Mutations in a nanobody designed against a Priestia DUF3168 protein

The target was a DUF3168 domain-containing protein from Priestia, and the sequence used may be a single domain of it. The site was a mostly helical surface, bordered by loops, that mixed hydrophobic and charged side chains. The binder was a 118-residue nanobody (VHH). All structures and binding outcomes here were predicted by computer, not measured.

Target sequence: MSIYSVVMSTLKPLGIPTFPITKRGNHETYITFFLYDDTAAFIADDKEQKTAYYVQVDVWTKDALVFTELYEKVRQTLIGAGFGRGRPSPDLYEEDTQIYHKGLRFYYVLKQ

Starting nanobody: QVQLVESGGGLVQPGGSLRLSCAASGFTFSSYAMNWYRQVPGQGLEWVTSIDSGGNTLYADSVKGRFTVSRDNPKSTVSLQMNSLKPEDTGVYYCMAITFGGRLREHWGQGTQVTVSS

The predicted pose of the binder on its target:
Amino acid sequence: MSIYSVVMSTLKPLGIPTFPITKRGNHETYITFFLYDDTAAFIADDKEQKTAYYVQVDVWTKDALVFTELYEKVRQTLIGAGFGRGRPSPDLYEEDTQIYHKGLRFYYVLKQ
Amino acid sequence: QVQLVESGGGLVQPGGSLRLSCAASGFTFSSYAMNWYRQVPGQGLEWVTSIDSGGNTLYADSVKGRFTVSRDNPKSTVSLQMNSLKPEDTGVYYCMAITFGGRLREHWGQGTQVTVSS
Repeated sequence: MSIYSVVMSTLKPLGIPTFPITKRGNHETYITFFLYDDTAAFIADDKEQKTAYYVQVDVWTKDALVFTELYEKVRQTLIGAGFGRGRPSPDLYEEDTQIYHKGLRFYYVLKQ
Repeated sequence: QVQLVESGGGLVQPGGSLRLSCAASGFTFSSYAMNWYRQVPGQGLEWVTSIDSGGNTLYADSVKGRFTVSRDNPKSTVSLQMNSLKPEDTGVYYCMAITFGGRLREHWGQGTQVTVSS
């Protein structure tokens, strides 16, 4: 099970187009995600190898009315699936393109 | 007002098949993903499968290869074909959609009971 498949399956029920790294096509509302830091491999006391993945999930929408509800729903969905909250990312707001953008940072531990 | 209505549940023997249906109304069906969840006795709510507006599907590992989700946009229905049913598949099956456009809303049907028992 890859970190990519974990993110995709976790967010699938929301029905928001979701892309690793860059979007494909024209979308007024979409999600992108990428690994924002080096993975950290470690061995637990029971000799199980685990890897911490640091994932940034960005929510993009032209719909100002739903923007806050949307990224809060994304956050809650990932937390509910066992993602931990990472360090807060800077807020990014692109007035030139009139698209609202929120980056959310998480970590996820996978057993190898 | 949004309505989701499941049907097609029942009692079936292990190894049997059932086809569930969910009729949707009150929103632009073709624009949103549709989801199936189940409530298994003694366990929490479990995601089963999703089908997005373009028809792309994703399945929980526990049902992959046995269940097939499909949608009929002109009829505003989503269906779940369940084959090779096991006692562990017993539960109440719900369809669900999240709509967004000014407001984000979760919509749930009333559920349909599936019982797999000899």

Residues were numbered sequentially along each chain, not by an antibody scheme. One side of the site ran from target M8 to I16. There, nanobody N35 (CDR1) and W47 (framework) met target P13, while S50, D52 and L58 (CDR2) gathered around target K12. CDR3 reached from target L14 and I16 to the other side, formed by target D63, L65, V66, E69, L70 and K73. Every mutation was made in the nanobody, on the best design so far, called the incumbent.

1. Once L104E was made, the predicted interaction with the target was severely undermined. L104 in CDR3 had rested against target E69, L70 and K73, with its backbone hydrogen-bonded to E69. The mutant could not be docked with confidence. Glutamate probably suited this spot poorly because it removed a hydrophobic contact and put a negative charge beside target E69.

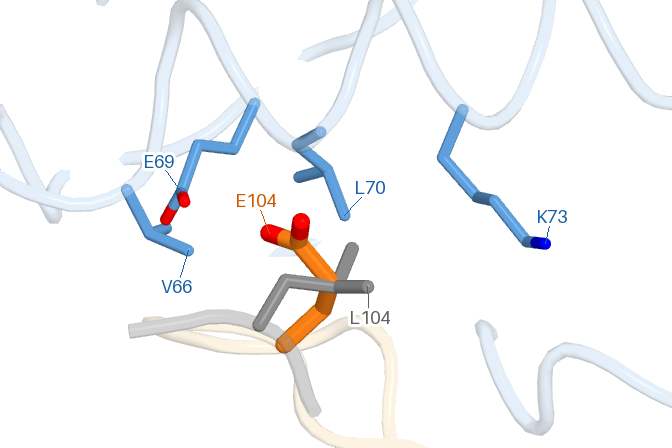
L104E laid onto the earlier pose near target V66, E69, L70 and K73, with the old side chain gray, the new one orange and target residues blue. These views use one predicted model apiece and draw its polar contacts as dashes; the text goes by what most predictions agree on, which may be fewer bonds.

2. After R103Y, the predicted affinity was much lower. R103 in CDR3 had formed a salt bridge with target E69, and no reliable binding geometry emerged with tyrosine. The lost charge, the bulky ring or both could have been responsible, and this mutant did not separate them.

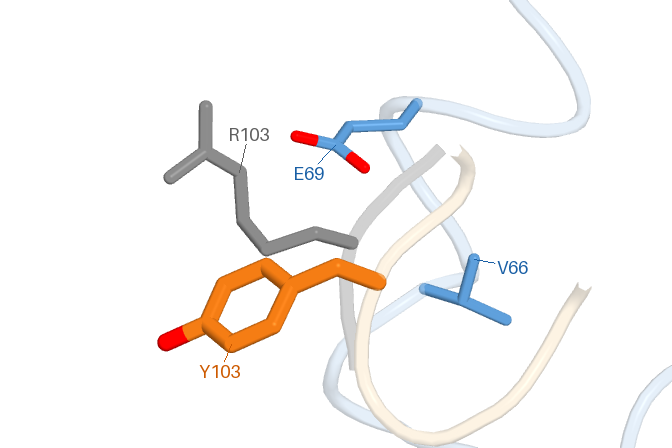
R103Y beside target V66 and E69.

3. When introduced into the nanobody, N56D+G101Y improved predicted binding, and the mutant became the incumbent. Position 56 in CDR2 only grazed target K12, before and after. G101 in CDR3 had brushed target D63, whereas Y101 made no lasting contact, and the backbone hydrogen bond from nanobody G102 to D63 disappeared. The contacts did not explain the gain. Aspartate may have been attracted to the lysine, or tyrosine may have stiffened the loop, but neither was tested alone.

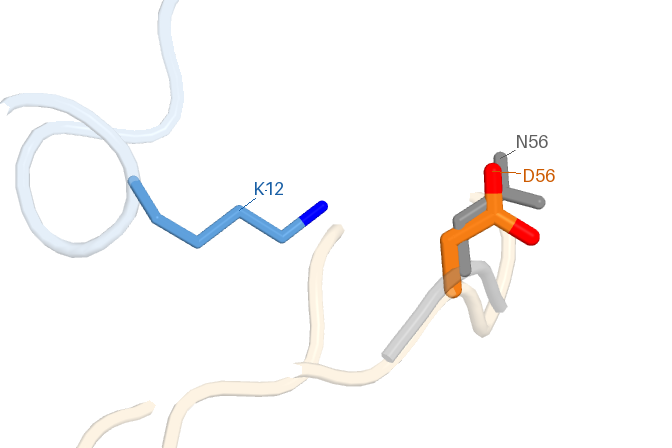
N56D beside target K12.

4. Against the incumbent, S50K+F100E was predicted to bind far more weakly. S50 in CDR2 had lain at the edge of target K12 and P13, and F100 in CDR3 had packed against target I16. The model found no convincing complex. A lysine next to another lysine and a carboxylate against a hydrophobic side chain were both plausible causes.

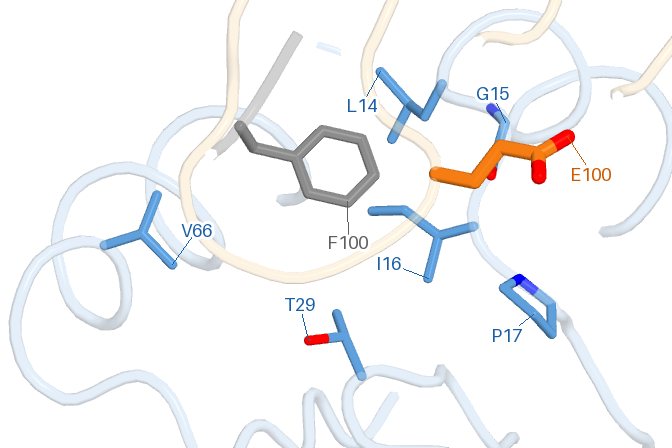
F100E laid onto the earlier pose among target L14, G15, I16, P17, T29 and V66.

5. The nanobody bearing A33G+I98V+R103L fell far short of the incumbent in predicted binding. A33 in CDR1 had lightly touched target K12, P13 and G15, I98 in CDR3 had leaned on target L14, and R103 had paired with target E69. The mutant's placement was uncertain. Two side chains shrank and one lost its charge, so the damage could not be assigned to any one of them.

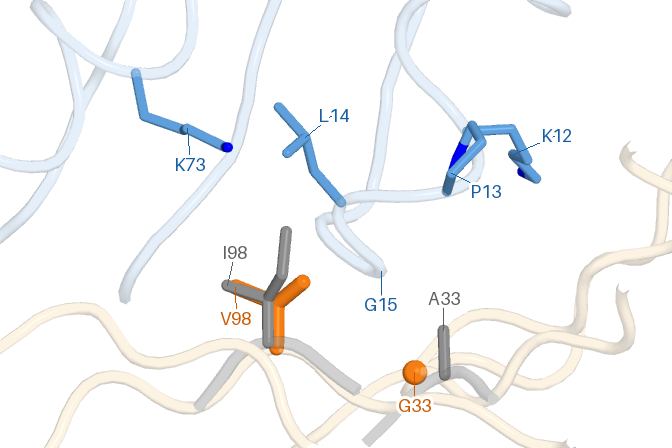
I98V and A33G near target K12, P13, L14, G15 and K73.

6. N35L had a strongly unfavorable effect on predicted binding. N35 had both packed against target P13 and hydrogen-bonded to its backbone, and the mutant had no dependable pose. Leucine is close to asparagine in size but has no amide, which suggested that the hydrogen bond mattered more than simply filling the space.

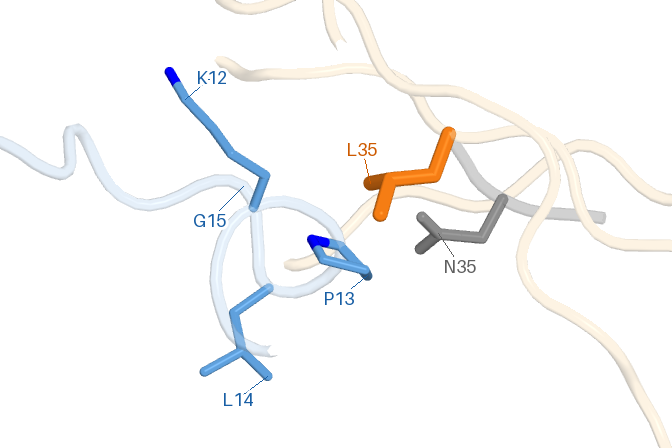
N35L near target K12, P13, L14 and G15.

7. Once A33K+L58S+G102N was in place, the modelled interaction was greatly weakened. L58 had covered target S9 and K12. A33 had made only glancing contacts, as had G102 along target D63, L65, V66 and E69. With no trustworthy complex to inspect, the likely explanations were crowding or repulsion of K33 near target K12 and lost packing at position 58, though N102 could not be excluded.

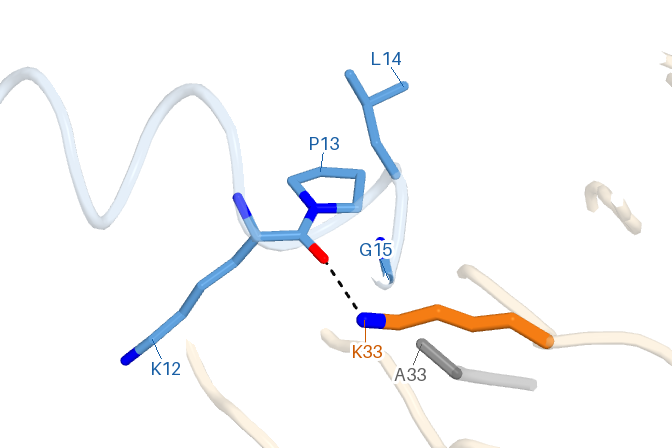
A33K near target K12, P13, L14 and G15.

8. After S50T+L58N+R103Y, the computed affinity dropped sharply and the binding mode was unresolved. Two mutations altered the CDR2 surface facing target S9, K12 and P13, and the other removed the salt bridge to target E69. R103Y alone had been similarly damaging in mutant 2, so this result said little about T50 or N58.

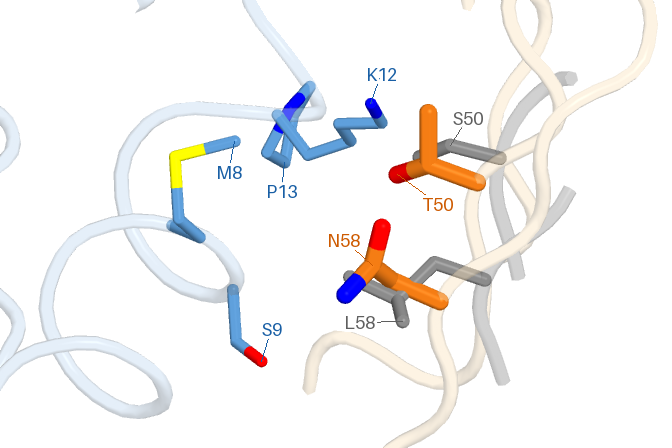
L58N and S50T near target M8, S9, K12 and P13.

9. Introducing R103H had essentially no effect on predicted binding, and the incumbent stayed. The salt bridge to target E69 gave way to faint contacts between H103 and target V66 and E69. The bridge therefore appeared dispensable, and its loss alone could not account for the tyrosine result. The smaller, more polar histidine ring perhaps fitted where tyrosine did not.

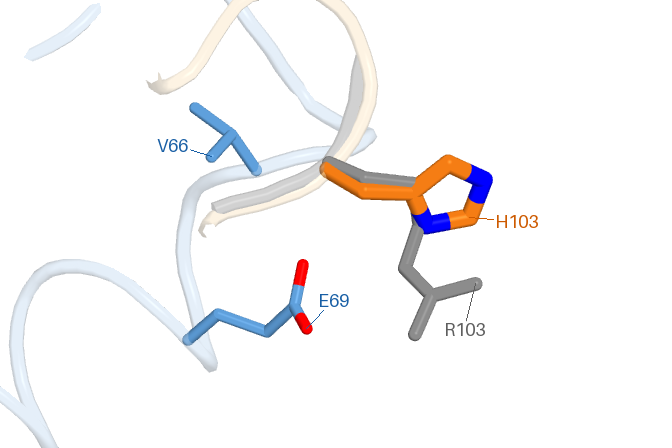
R103H beside target V66 and E69.

10. Compared with the incumbent, N35A+D52Q+L58Y was expected to bind much less tightly. Alanine could not keep the hydrogen bond to target P13, glutamine could not keep the salt bridge from D52 to target K12, and tyrosine enlarged the side chain lying over target S9 and K12. No credible pose remained, and any of these changes might have been enough.

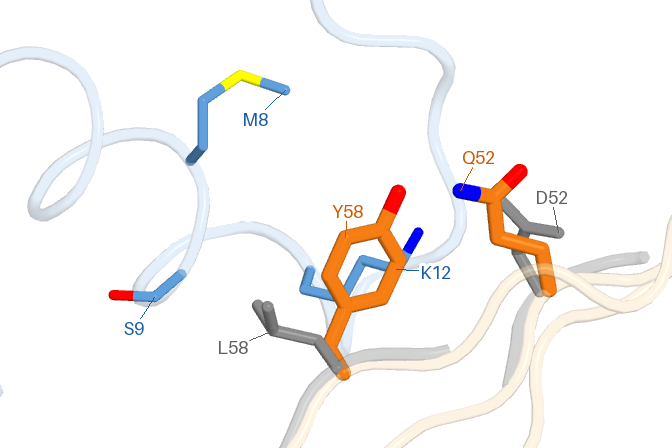
L58Y and D52Q laid onto the earlier pose near target M8, S9 and K12.

11. The nanobody carrying R103P+L104N+E106R badly underperformed the incumbent in the prediction. This stretch of CDR3 had gripped target E69, L70 and K73, with E106 forming a salt bridge to K73. The mutant could not be placed reliably. Proline may have bent the backbone, asparagine offered less hydrophobic surface, and arginine would have set a positive charge against the target lysine.

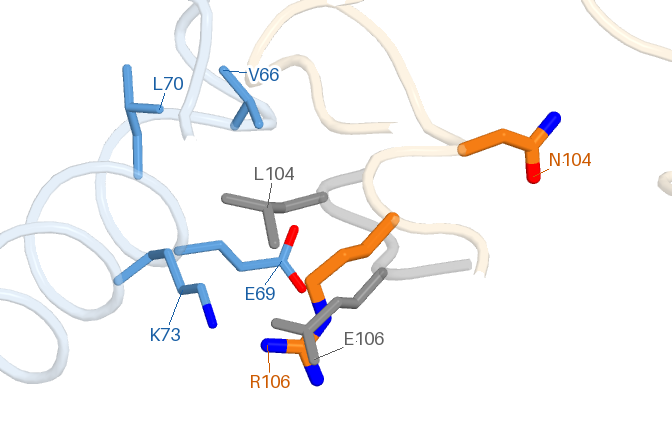
L104N and E106R laid onto the earlier pose near target V66, E69, L70 and K73.

12. S50T+L58T was about neutral for predicted binding and was not carried forward. T50 packed against target K12 and P13, which serine had only skimmed, while T58 loosened the contact that leucine had made with target S9 and K12. The backbone hydrogen bond from nanobody G102 to target D63 also returned. Gains and losses may have offset each other.

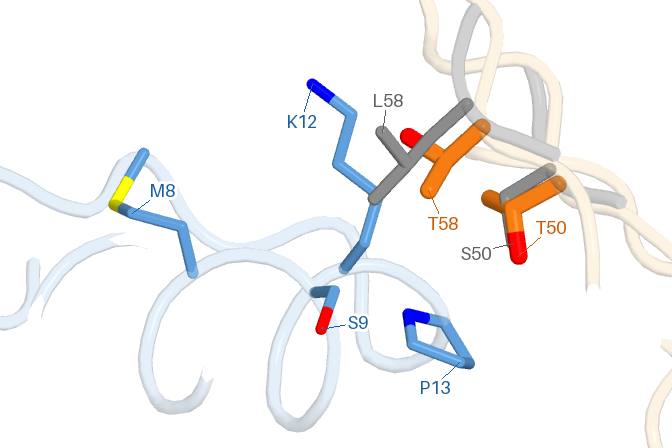
L58T and S50T near target M8, S9, K12 and P13.

13. Once T57I+M96S+R103H was made, the predicted interaction was strengthened, and this mutant became the incumbent. Position 57 in CDR2 stayed in marginal contact with target K12, and position 96 in CDR3 had no steady contact in either form. H103 again traded the salt bridge for light contact with target V66 and E69. Since R103H alone had been neutral, the gain probably required T57I, M96S or both, though the contacts did not show why.

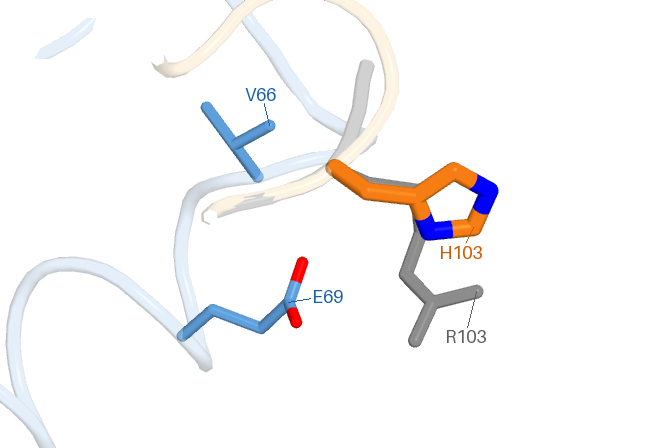
R103H, as part of the triple mutant, beside target V66 and E69.

14. After L58Y, the predicted affinity was far lower. Leucine had packed against target S9 and K12, whereas tyrosine kept K12 but exchanged S9 for target M8. The larger ring apparently fitted this surface less well, even though it still made contact. It may also have contributed to the loss in mutant 10.

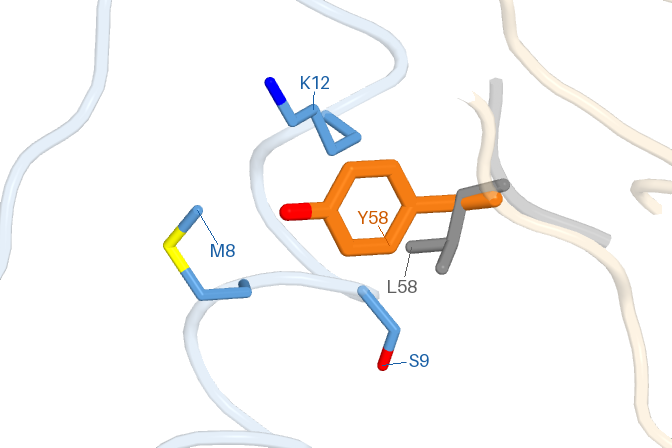
L58Y near target M8, S9 and K12.

15. When introduced together, S50G+D52F+F100W severely impaired modelled binding. In this incumbent, S50 packed against target K12, D52 paired with its charge, and F100 lay against target I16 and L70. The mutant yielded no well-defined complex. It had stripped the lysine of two partners and put a larger ring into the hydrophobic patch, and either could have caused the loss.

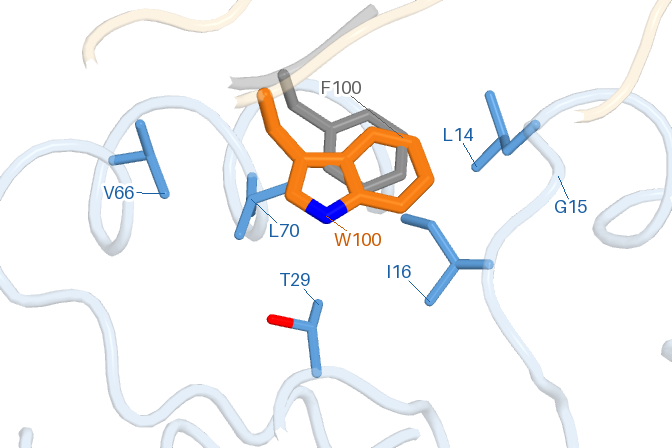
F100W among target L14, G15, I16, T29, V66 and L70.

16. Set against the incumbent, I57K+L58I was predicted to bind more weakly. K57 lost the slight contact that isoleucine had made with target K12, while I58 still packed against target S9 and K12. Repulsion between the lysines or a poorer fit of the branched isoleucine might have explained it, but the two were not separated.

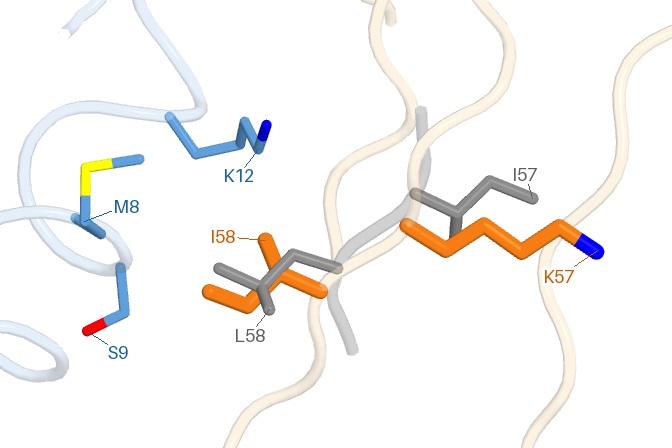
L58I and I57K near target M8, S9 and K12.

17. The nanobody bearing G102R outperformed the incumbent in predicted binding and replaced it. G102 had skimmed target L65, V66 and E69, and arginine added a light touch on target D63. No salt bridge appeared. The gain may have come from looser electrostatic attraction to the acidic D63 and E69, since this part of CDR3 had given up a positive charge with R103H.

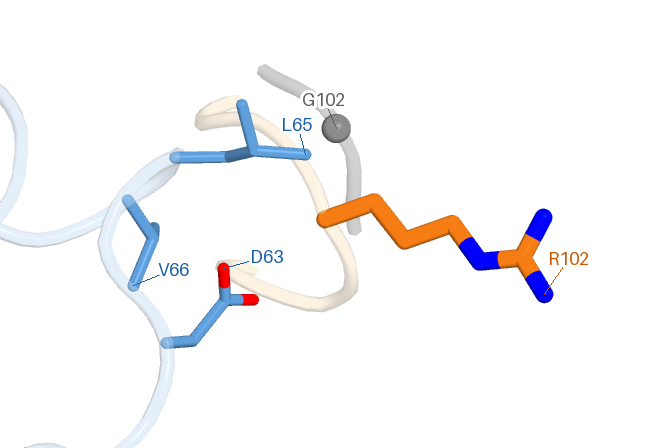
G102R near target D63, L65 and V66.

18. E106I was highly unfavorable for predicted binding. It replaced the glutamate that paired with target K73 by an uncharged, branched side chain, and the nanobody no longer settled into a clear pose. Unlike the salt bridge from position 103, this one appeared important, consistent with mutant 11, which had also lost it.

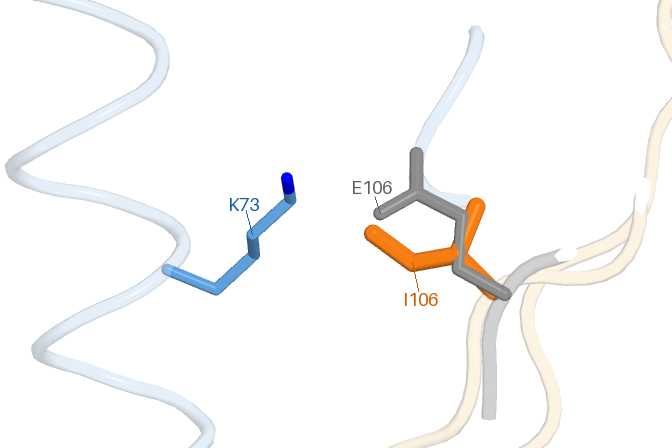
E106I beside target K73.

The best design overall was mutant 17, which carried N56D+T57I+M96S+G101Y+G102R+R103H. It was predicted to bind far better than the starting nanobody, with a confidently modelled interface.

Final nanobody: QVQLVESGGGLVQPGGSLRLSCAASGFTFSSYAMNWYRQVPGQGLEWVTSIDSGGDILYADSVKGRFTVSRDNPKSTVSLQMNSLKPEDTGVYYCSAITFYRHLREHWGQGTQVTVSS

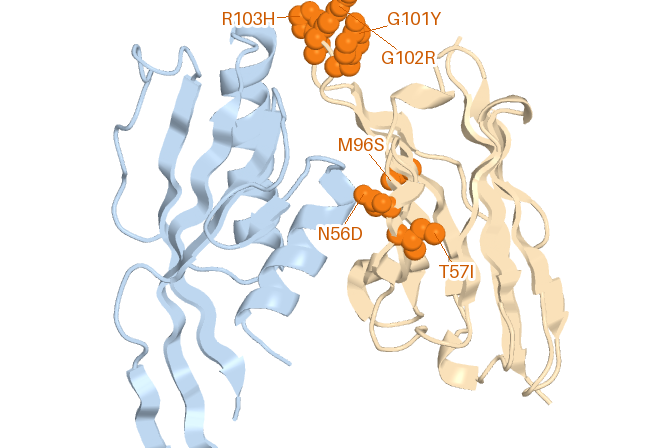
The final complex, with the target pale blue, the nanobody pale orange and the side chains that differ from the start as orange spheres.

The predictions favored keeping the central contacts and changing residues around them. Target P13 called for a hydrogen-bonding side chain at nanobody position 35, with W47 packed alongside. Target K12 was best served by a small residue at 50, acidic D52 and leucine at 58, and in the final model it also took a hydrogen bond from the backbone of D56. The hydrophobic patch was covered by nanobody I98 on target L14 and by F100 on target L14, I16, V66, L70 and K73, although neither position was mutated alone. Beyond that patch, the predictions favored leucine at 104, packed against target E69 and K73 with its backbone bonded to E69, and glutamate at 106 to pair with K73. Arginine was favored over glycine at 102, near the target's acidic residues, and either arginine or histidine served at 103.

The clearest things to avoid, from single mutations, were hydrophobic replacements for N35 or E106, an acid at 104, and tyrosine at 58 or 103. Combined mutations also argued, less firmly, against lysines near target K12, removing the charge of D52, and placing glutamate or tryptophan at nanobody position 100.